# Fitting a minibinder to a DUF3489 domain

The target, a DUF3489 domain-containing protein from Pseudomonadota, poses a problem of mixed chemistry. Small helical residues offer little to grip, while the positively charged and polar side chains around them need either water or a suitable partner. A binder has to cover the one kind of surface while accommodating the other.

Target sequence: MTKLGQIHALLASPSGASLATLCDATGWQSHSVRAALTGLRKGGKVIEKSKGEDGTTLYRLVAKTEAGQ

Starting minibinder, 83 residues: SNEDRYSAAEFLEMLEELFDDEDEEDPFIGEMKRLLKRVVKGGDPEAKREFKRYLREGFSDVVEEDDADKVADRLIERIAKRN

Folding the sequences together gives this model.
């Protein structure tokens, strides 16, 4: 599985993923992962950001029907 | 061409969008934006060298080194045209 595929899979999980989790899974630097998130958005994916209890940003893919009406 | 790498054109578009994100708080991206402003506003050759170095070293996971330099030049040109 490609690194981009790993990112996509982690983002698709119900809880999504933190940047640290994405970096650990891929071995990529944080700004490379951020660029990949941008690439997914340009490809039509909707990625939401949320904050965990400790202030950690979580990224999660959102289904189009959930995100919009 | 590589499974995990973007073409120069793809990467340029991705960087423009990444740099336009006002909510982005990554310190590495922040420093690149600062250097880019010095290049665009003042034509600072040292800032340009550092910006290219950040791009080559920081995005080696996702773009070829030669493409990173081309993207840097194209991005500087596009930003200068906006202003």
């Amino acid at each position: 599985m490609t690194k981009l595929g790993q990112i996509h899979a982690l983002l698709a999980s119900p809880s999504g993923a933190s940047l640290a989790t994405l970096c650990d899974a891929t071995g990529w630097q944080s700004h490379s992962v951020r660029a990949a998130l941008t690439g997914l958005r340009k490809g039509g994916k909707v990625i939401e950001k949320s904050k965990g209890e400790d202030g950690t940003t979580l990224y999660r893919l959102v289904a189009k029907t959930e995100a919009g009406q | 061409s590589n499974e995990d790498r973007y073409s120069a054109a793809e990467f340029l578009e991705m960087l423009e969008e990444l740099f336009d994100d006002e909510d982005e708080e990554d310190p590495f991206i922040g420093e690149m934006k600062r250097l880019l402003k010095r290049v665009v506003k003042g034509g600072d050759p040292e800032a340009k060298r550092e910006f290219k170095r950040y791009l080559r070293e920081g995005f080696s996971d996702v773009v070829e080194e030669d493409d990173a330099d081309k993207v840097a030049d194209r991005l500087i040109e596009r930003i200068a045209k906006r202003n």

At the start, the binder's first helix lies across target Ala35, Thr38 and Gly39, between target Arg34 and Lys42. Its second and third helices meet target His31, and its loops reach target Lys3, Leu4 and Trp28. All structures and outcomes here are computed predictions, and none has been measured.

## 1. E13K + I29V

Our model suggests that E13K + I29V hinders recognition of the target. In the starting design, binder Glu13 on helix 1 rests against target Lys42, and binder Ile29 on helix 2 against target His31. The candidate cannot be placed reliably, so its contacts are unknown. Repulsion between lysines and poorer packing by the shorter valine are both plausible. The starting design remains the running best.

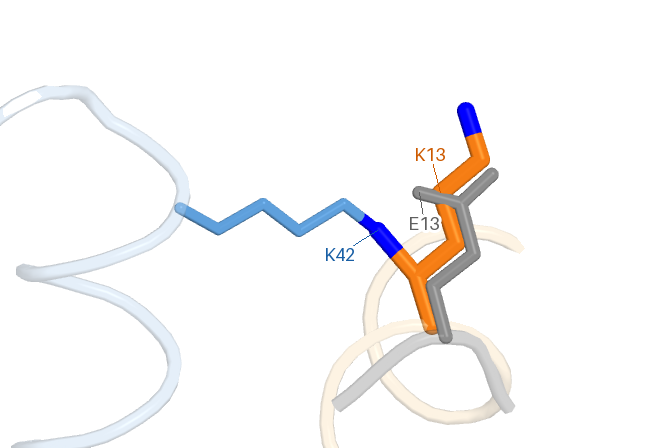
E13K beside target Lys42, with the old side chain in gray, the new one in orange and the target in blue. Here and below, any dashes link polar atoms that lie close in one sampled model; the description keeps to bonds found in a majority of the models.

## 2. M14I + F59Y

With M14I + F59Y on the binder, predicted binding is sharply up against the running best. Binder Ile14 covers target Ala35, Thr38 and Gly39, as methionine does. On helix 3, binder Tyr59 keeps phenylalanine's contacts with target His31 and Ser32 but leaves Ala35, while binder Ile29 gains target Arg34. The stiffer, branched isoleucine may suit this shallow surface, though neither edit can be credited alone. Both carry forward.

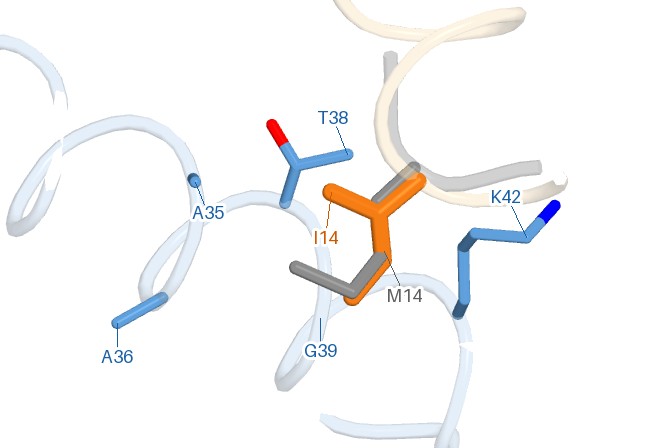
M14I with target Ala35, Ala36, Thr38, Gly39 and Lys42.

## 3. E24V

The E24V candidate is predicted to bind more strongly than the running best. This binder loop position gives up a salt bridge to target Arg34 but still lies against it. Exposed salt bridges often contribute little, and valine may offer arginine useful nonpolar contact. Binder Tyr59 also gains a hydrogen bond to the backbone of target His31, while binder Asp61 loses one to target Ser32. Val24 is kept.

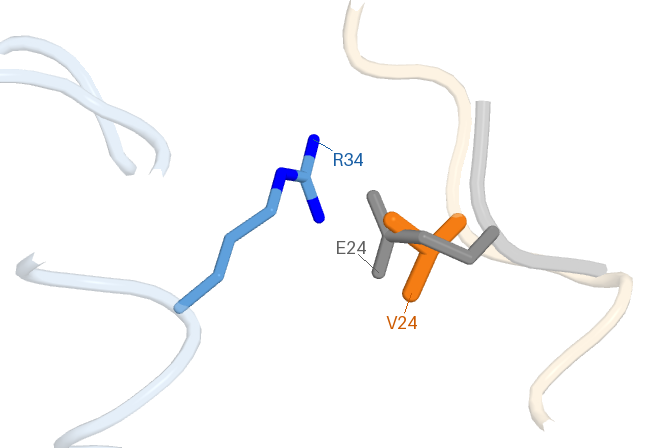
E24V beside target Arg34.

## 4. D4N + Y59F

For D4N + Y59F, the computed consequence for complex formation is a loss. Binder Asp4, in a loop, hydrogen-bonds to the backbone of target Lys3 and Leu4, whereas neutral Asn4 only grazes that region. Binder Phe59 regains target Ala35 but lacks tyrosine's bond to the target His31 backbone. Either loss of hydrogen bonding could be responsible, and neither edit is kept.

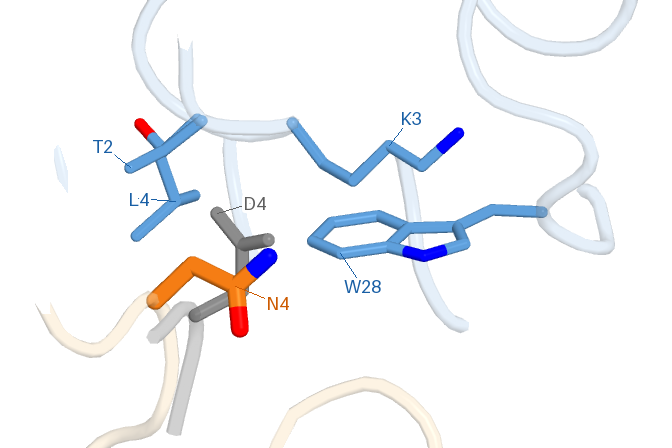
D4N with target Thr2, Lys3, Leu4 and Trp28.

## 5. D4Y + E13W

D4Y + E13W is expected to be highly detrimental to binding, relative to the running best. Binder Tyr4 touches only target Leu4, without aspartate's backbone hydrogen bonds, and binder Tyr6 loses that leucine. Binder Trp13 lies against target Lys42, as glutamate does. The contacts point toward position 4, where a ring is a poor mimic of a carboxylate, but tryptophan may contribute. Both edits are dropped.

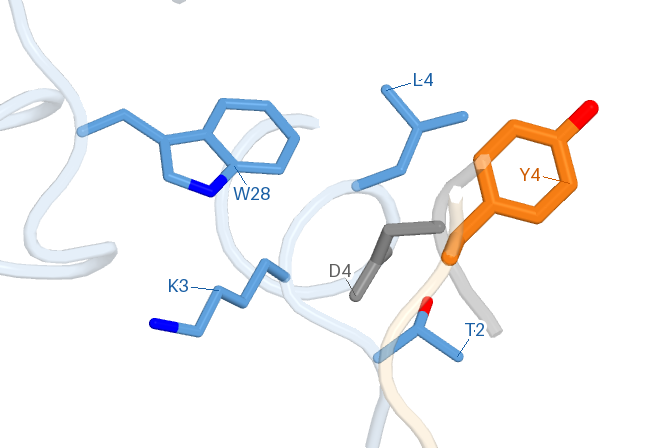
D4Y with target Thr2, Lys3, Leu4 and Trp28.

## 6. D4E + F28L

Binding is modelled for D4E + F28L, which hurts it greatly. Binder Glu4 retains the charge, yet loses the bonds to the target backbone and merely brushes target Thr2, suggesting that side-chain length matters. On helix 2, binder Leu28 still meets target His31, but without an aromatic face. The two effects cannot be separated, and the running best stands.

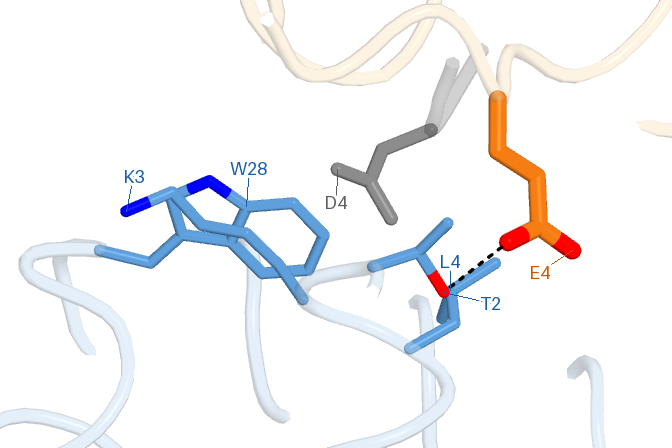
D4E with target Thr2, Lys3, Leu4 and Trp28.

## 7. E10R

Our model suggests that E10R has little effect on recognition of the target. Binder Glu10 on helix 1 has no lasting target contact, while Arg10 hydrogen-bonds to the backbone of target Gly39 and leans on target Lys42. The cost of fixing a flexible, positive side chain near a lysine may cancel the benefit. The edit is not adopted.

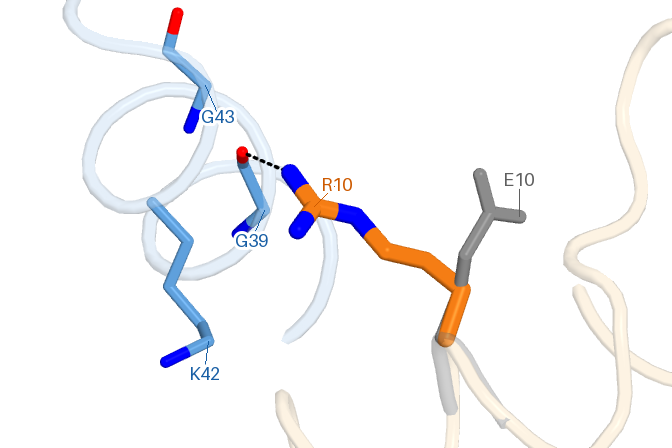
E10R with target Gly39, Lys42 and Gly43.

## 8. E17T + Y59L

With E17T + Y59L, predicted binding is down against the running best. On helix 1, binder Thr17 stays against target Thr38 but replaces the salt bridge to target Lys42 with a hydrogen bond. Binder Leu59 still touches target His31, while losing both the bond to its backbone and the contact with target Ser32. Either change could weaken the interface, and both are discarded.

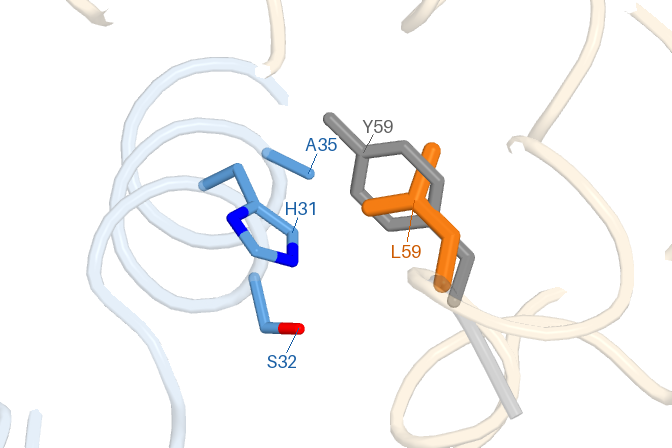
Y59L with target His31, Ser32 and Ala35.

## 9. L12V + D61P

The L12V + D61P candidate is predicted to bind more strongly than the running best. Binder position 12 makes no persistent target contact before or after. Binder Pro61 rests on target Trp28, as aspartate does, and its ring may stiffen the loop while presenting a nonpolar face to the indole. Elsewhere, binder Phe11 reaches target Ala35, and the backbone of binder Gly58 bonds to target Ser32. Both edits carry forward, their separate shares unknown.

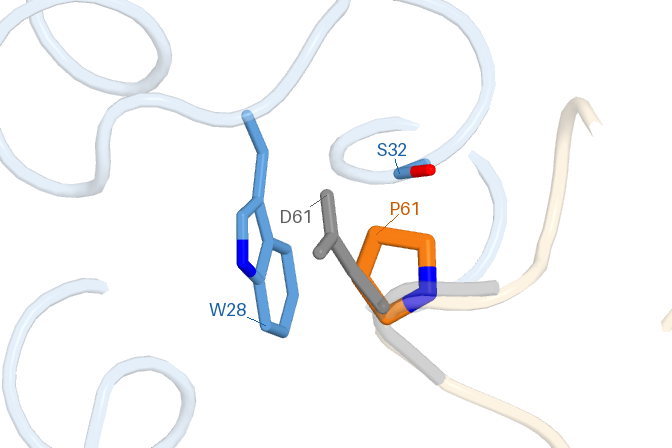
D61P with target Trp28 and Ser32.

## 10. P61W

For P61W, the computed consequence for complex formation is a large loss. Binder Trp61 keeps target Trp28 and adds packing and a hydrogen bond with target Ser32. However, binder Asp4 no longer nestles against target Lys3 and Trp28, and binder Tyr6 leaves target Leu4. The bulky ring may win local contacts by displacing the binder's N-terminal loop. Pro61 stays.

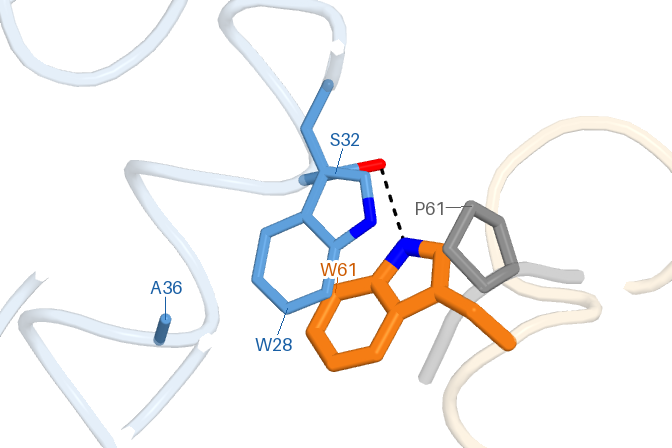
P61W with target Trp28, Ser32 and Ala36.

## 11. I14L + F28W

I14L + F28W is expected to be strongly detrimental to binding. Binder Leu14 keeps target Thr38 and Gly39 but loses Ala35, perhaps because its branch sits farther from the backbone. The binder's new Trp28 still meets target His31, though the larger ring may fit less well. Either edit could account for the decline, and neither is retained.

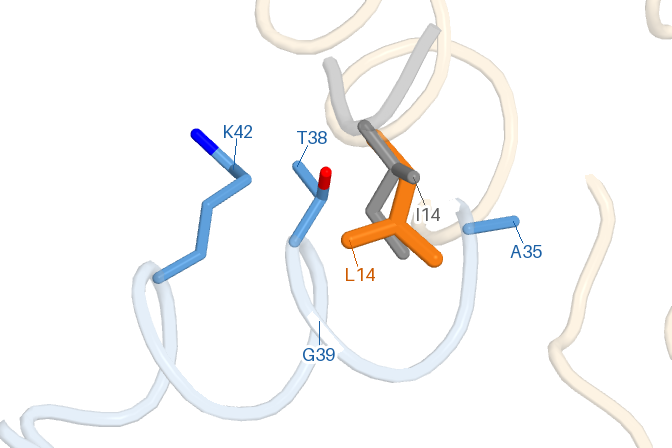
I14L with target Ala35, Thr38, Gly39 and Lys42.

## 12. F11E

Binding is modelled for F11E, which hurts it severely. Binder Phe11 on helix 1 covers target Ala35, whereas Glu11 finds no stable partner on the target. Binder Asp4 also loses its hydrogen bonds to the backbone of target Lys3 and Leu4. Replacing a nonpolar ring with a charge appears to unsettle the interface beyond the edited site, so Phe11 remains.

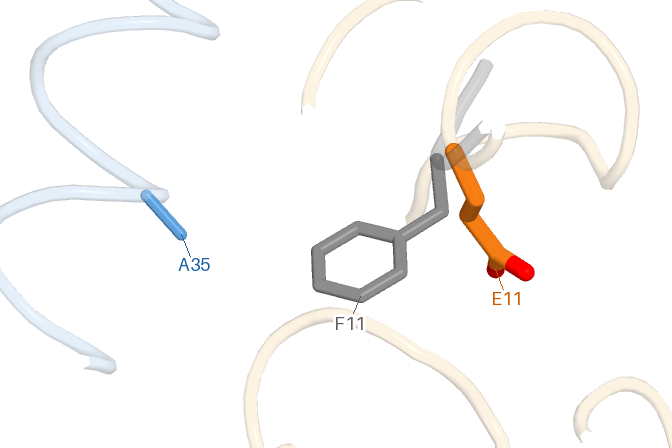
F11E beside target Ala35.

## 13. F28V

Our model suggests that F28V greatly hinders recognition of the target. Binder Val28 still contacts target His31, while binder Tyr6 slips off target Leu4. This single edit shows that touching the histidine is not enough: phenylalanine's flat ring probably supplies a fit, or support within the binder, that valine cannot. Phe28 is retained.

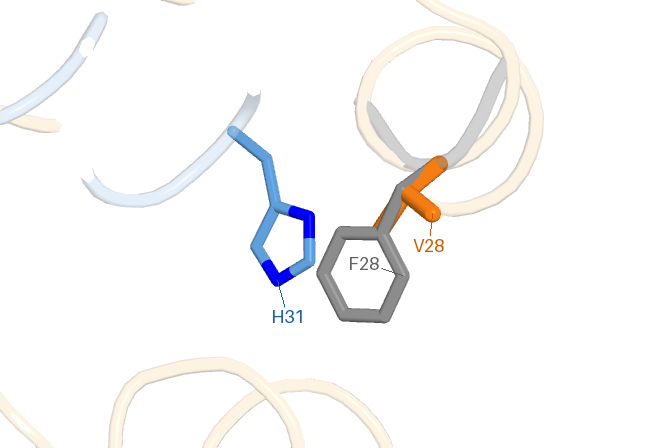
F28V beside target His31.

## 14. D23I + F28W

With D23I + F28W, predicted binding falls far below the running best. Binder Asp23, in a loop, forms a salt bridge with target Lys49, which uncharged Ile23 scarcely reaches. Binder Trp28 again preserves contact with target His31. Its presence in another large decline casts suspicion on the bigger ring, but the broken charge pair may also matter. Both edits are set aside.

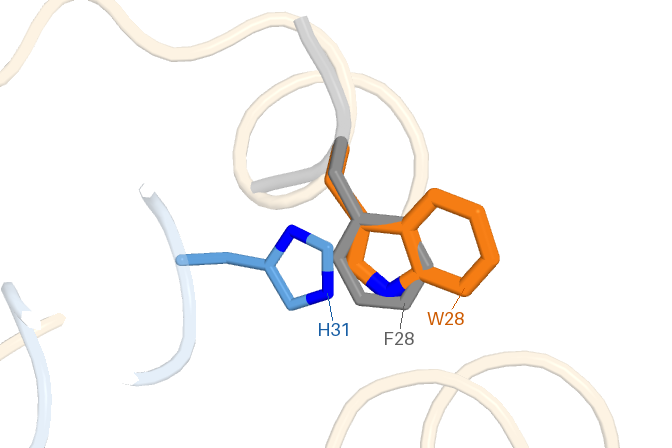
F28W beside target His31.

## 15. K70R + E77R

The K70R + E77R candidate is predicted to bind about as strongly as the running best. Both positions lie on binder helix 4 and engage the target in neither form, which probably explains why even a charge reversal is tolerated. The running best is unchanged.

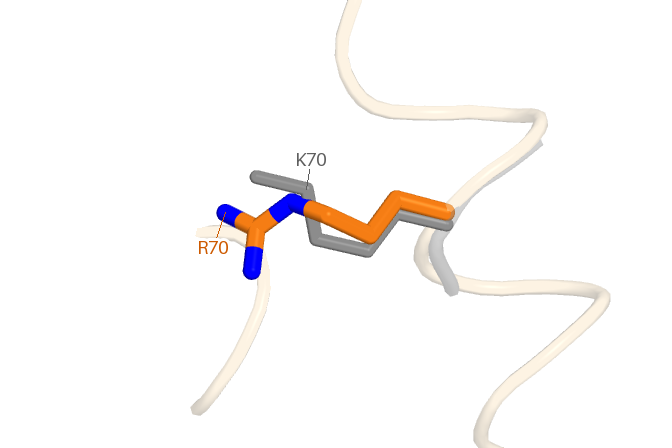
K70R, with no target residue near enough to be drawn.

## 16. I14T

For I14T, the computed consequence for complex formation is a large loss. Binder Thr14 holds target Ala35 and Thr38 but no longer reaches Gly39, and binder Tyr6 loses target Leu4. Threonine branches like isoleucine but is shorter and polar, so this patch seems to need nonpolar bulk as well as shape. Ile14 stays.

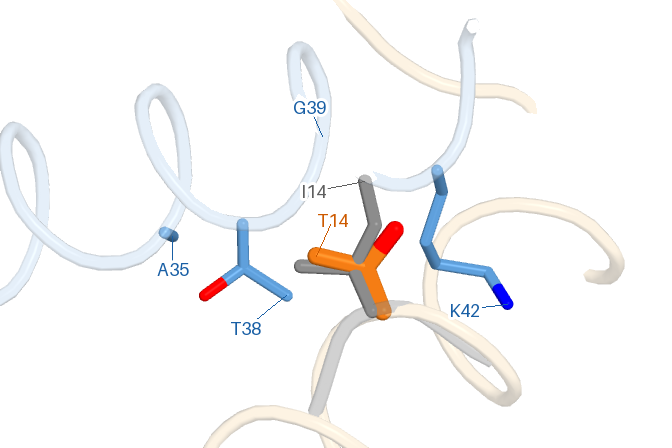
I14T with target Ala35, Thr38, Gly39 and Lys42.

## 17. E13Q + E17K

E13Q + E17K is expected to be roughly neutral for binding. Binder Lys17 loses the salt bridge to target Lys42 but still lies against it and target Thr38. Binder Gln13 keeps its contact with that target lysine and adds a hydrogen bond, which may compensate. The salt bridge thus looks dispensable in this pairing. Neither edit carries forward.

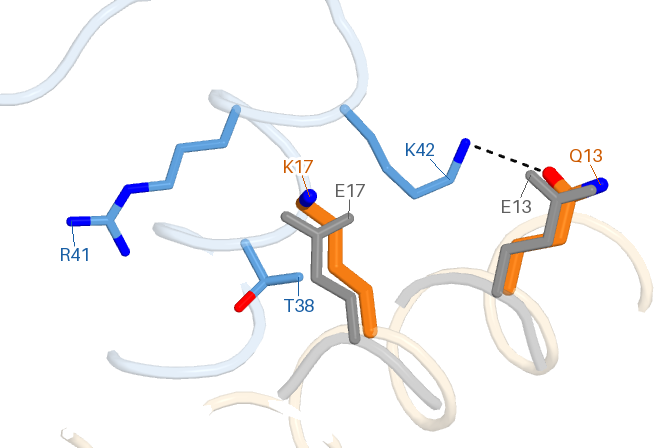
E13Q + E17K with target Thr38, Arg41 and Lys42.

## 18. V24L + P61L

Binding is modelled for V24L + P61L, which hurts it. Binder Leu24 meets target Arg34 as valine does, but binder Leu61 makes only glancing contact with target Trp28. Binder Asp23 also loses its salt bridge to target Lys49, and binder Tyr6 its contact with target Leu4. Either edited loop may have shifted, and both edits are dropped.

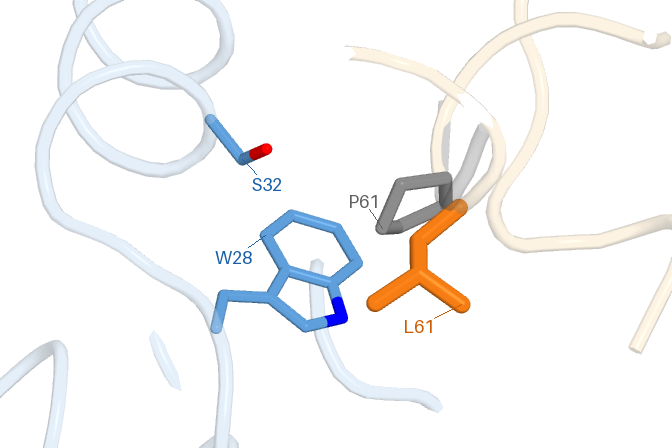
P61L with target Trp28 and Ser32.

## The resulting design and what the target wants

The best design overall is candidate 9, which carries L12V + M14I + E24V + F59Y + D61P. It is predicted to bind far better than the start, with a confidently modelled interface.

Final sequence: SNEDRYSAAEFVEILEELFDDEDVEDPFIGEMKRLLKRVVKGGDPEAKREFKRYLREGYSPVVEEDDADKVADRLIERIAKRN

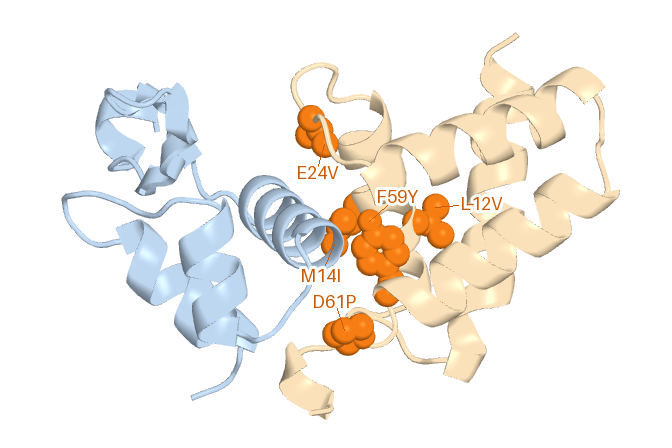
The whole final complex, with the target in pale blue, the binder in pale orange and the side chains that differ from the start as orange spheres.

The predictions favor nonpolar cover for the target's small helical residues: binder Phe11 over target Ala35, and binder Ile14 across target Ala35, Thr38 and Gly39. Around target His31 they favor the aromatic rings of binder Phe28 and Tyr59, the latter also bonding to the target backbone. Single edits support Phe11, Ile14 and Phe28, while the case for Tyr59 rests on paired edits.

In the binder's loops, they favor a short carboxylate, Asp4, at the backbone of target Lys3 and Leu4, and compact nonpolar residues elsewhere: Val24 against target Arg34 and Pro61 against target Trp28. Asp4 is only ever replaced alongside another edit, so its role is less certain.

The predictions argue against charge at binder position 11, a small polar residue at 14, resizing the side chains at 4 and 28, and bulk at 61. On this target they favor a close fit over simply adding hydrogen bonds or preserving every salt bridge.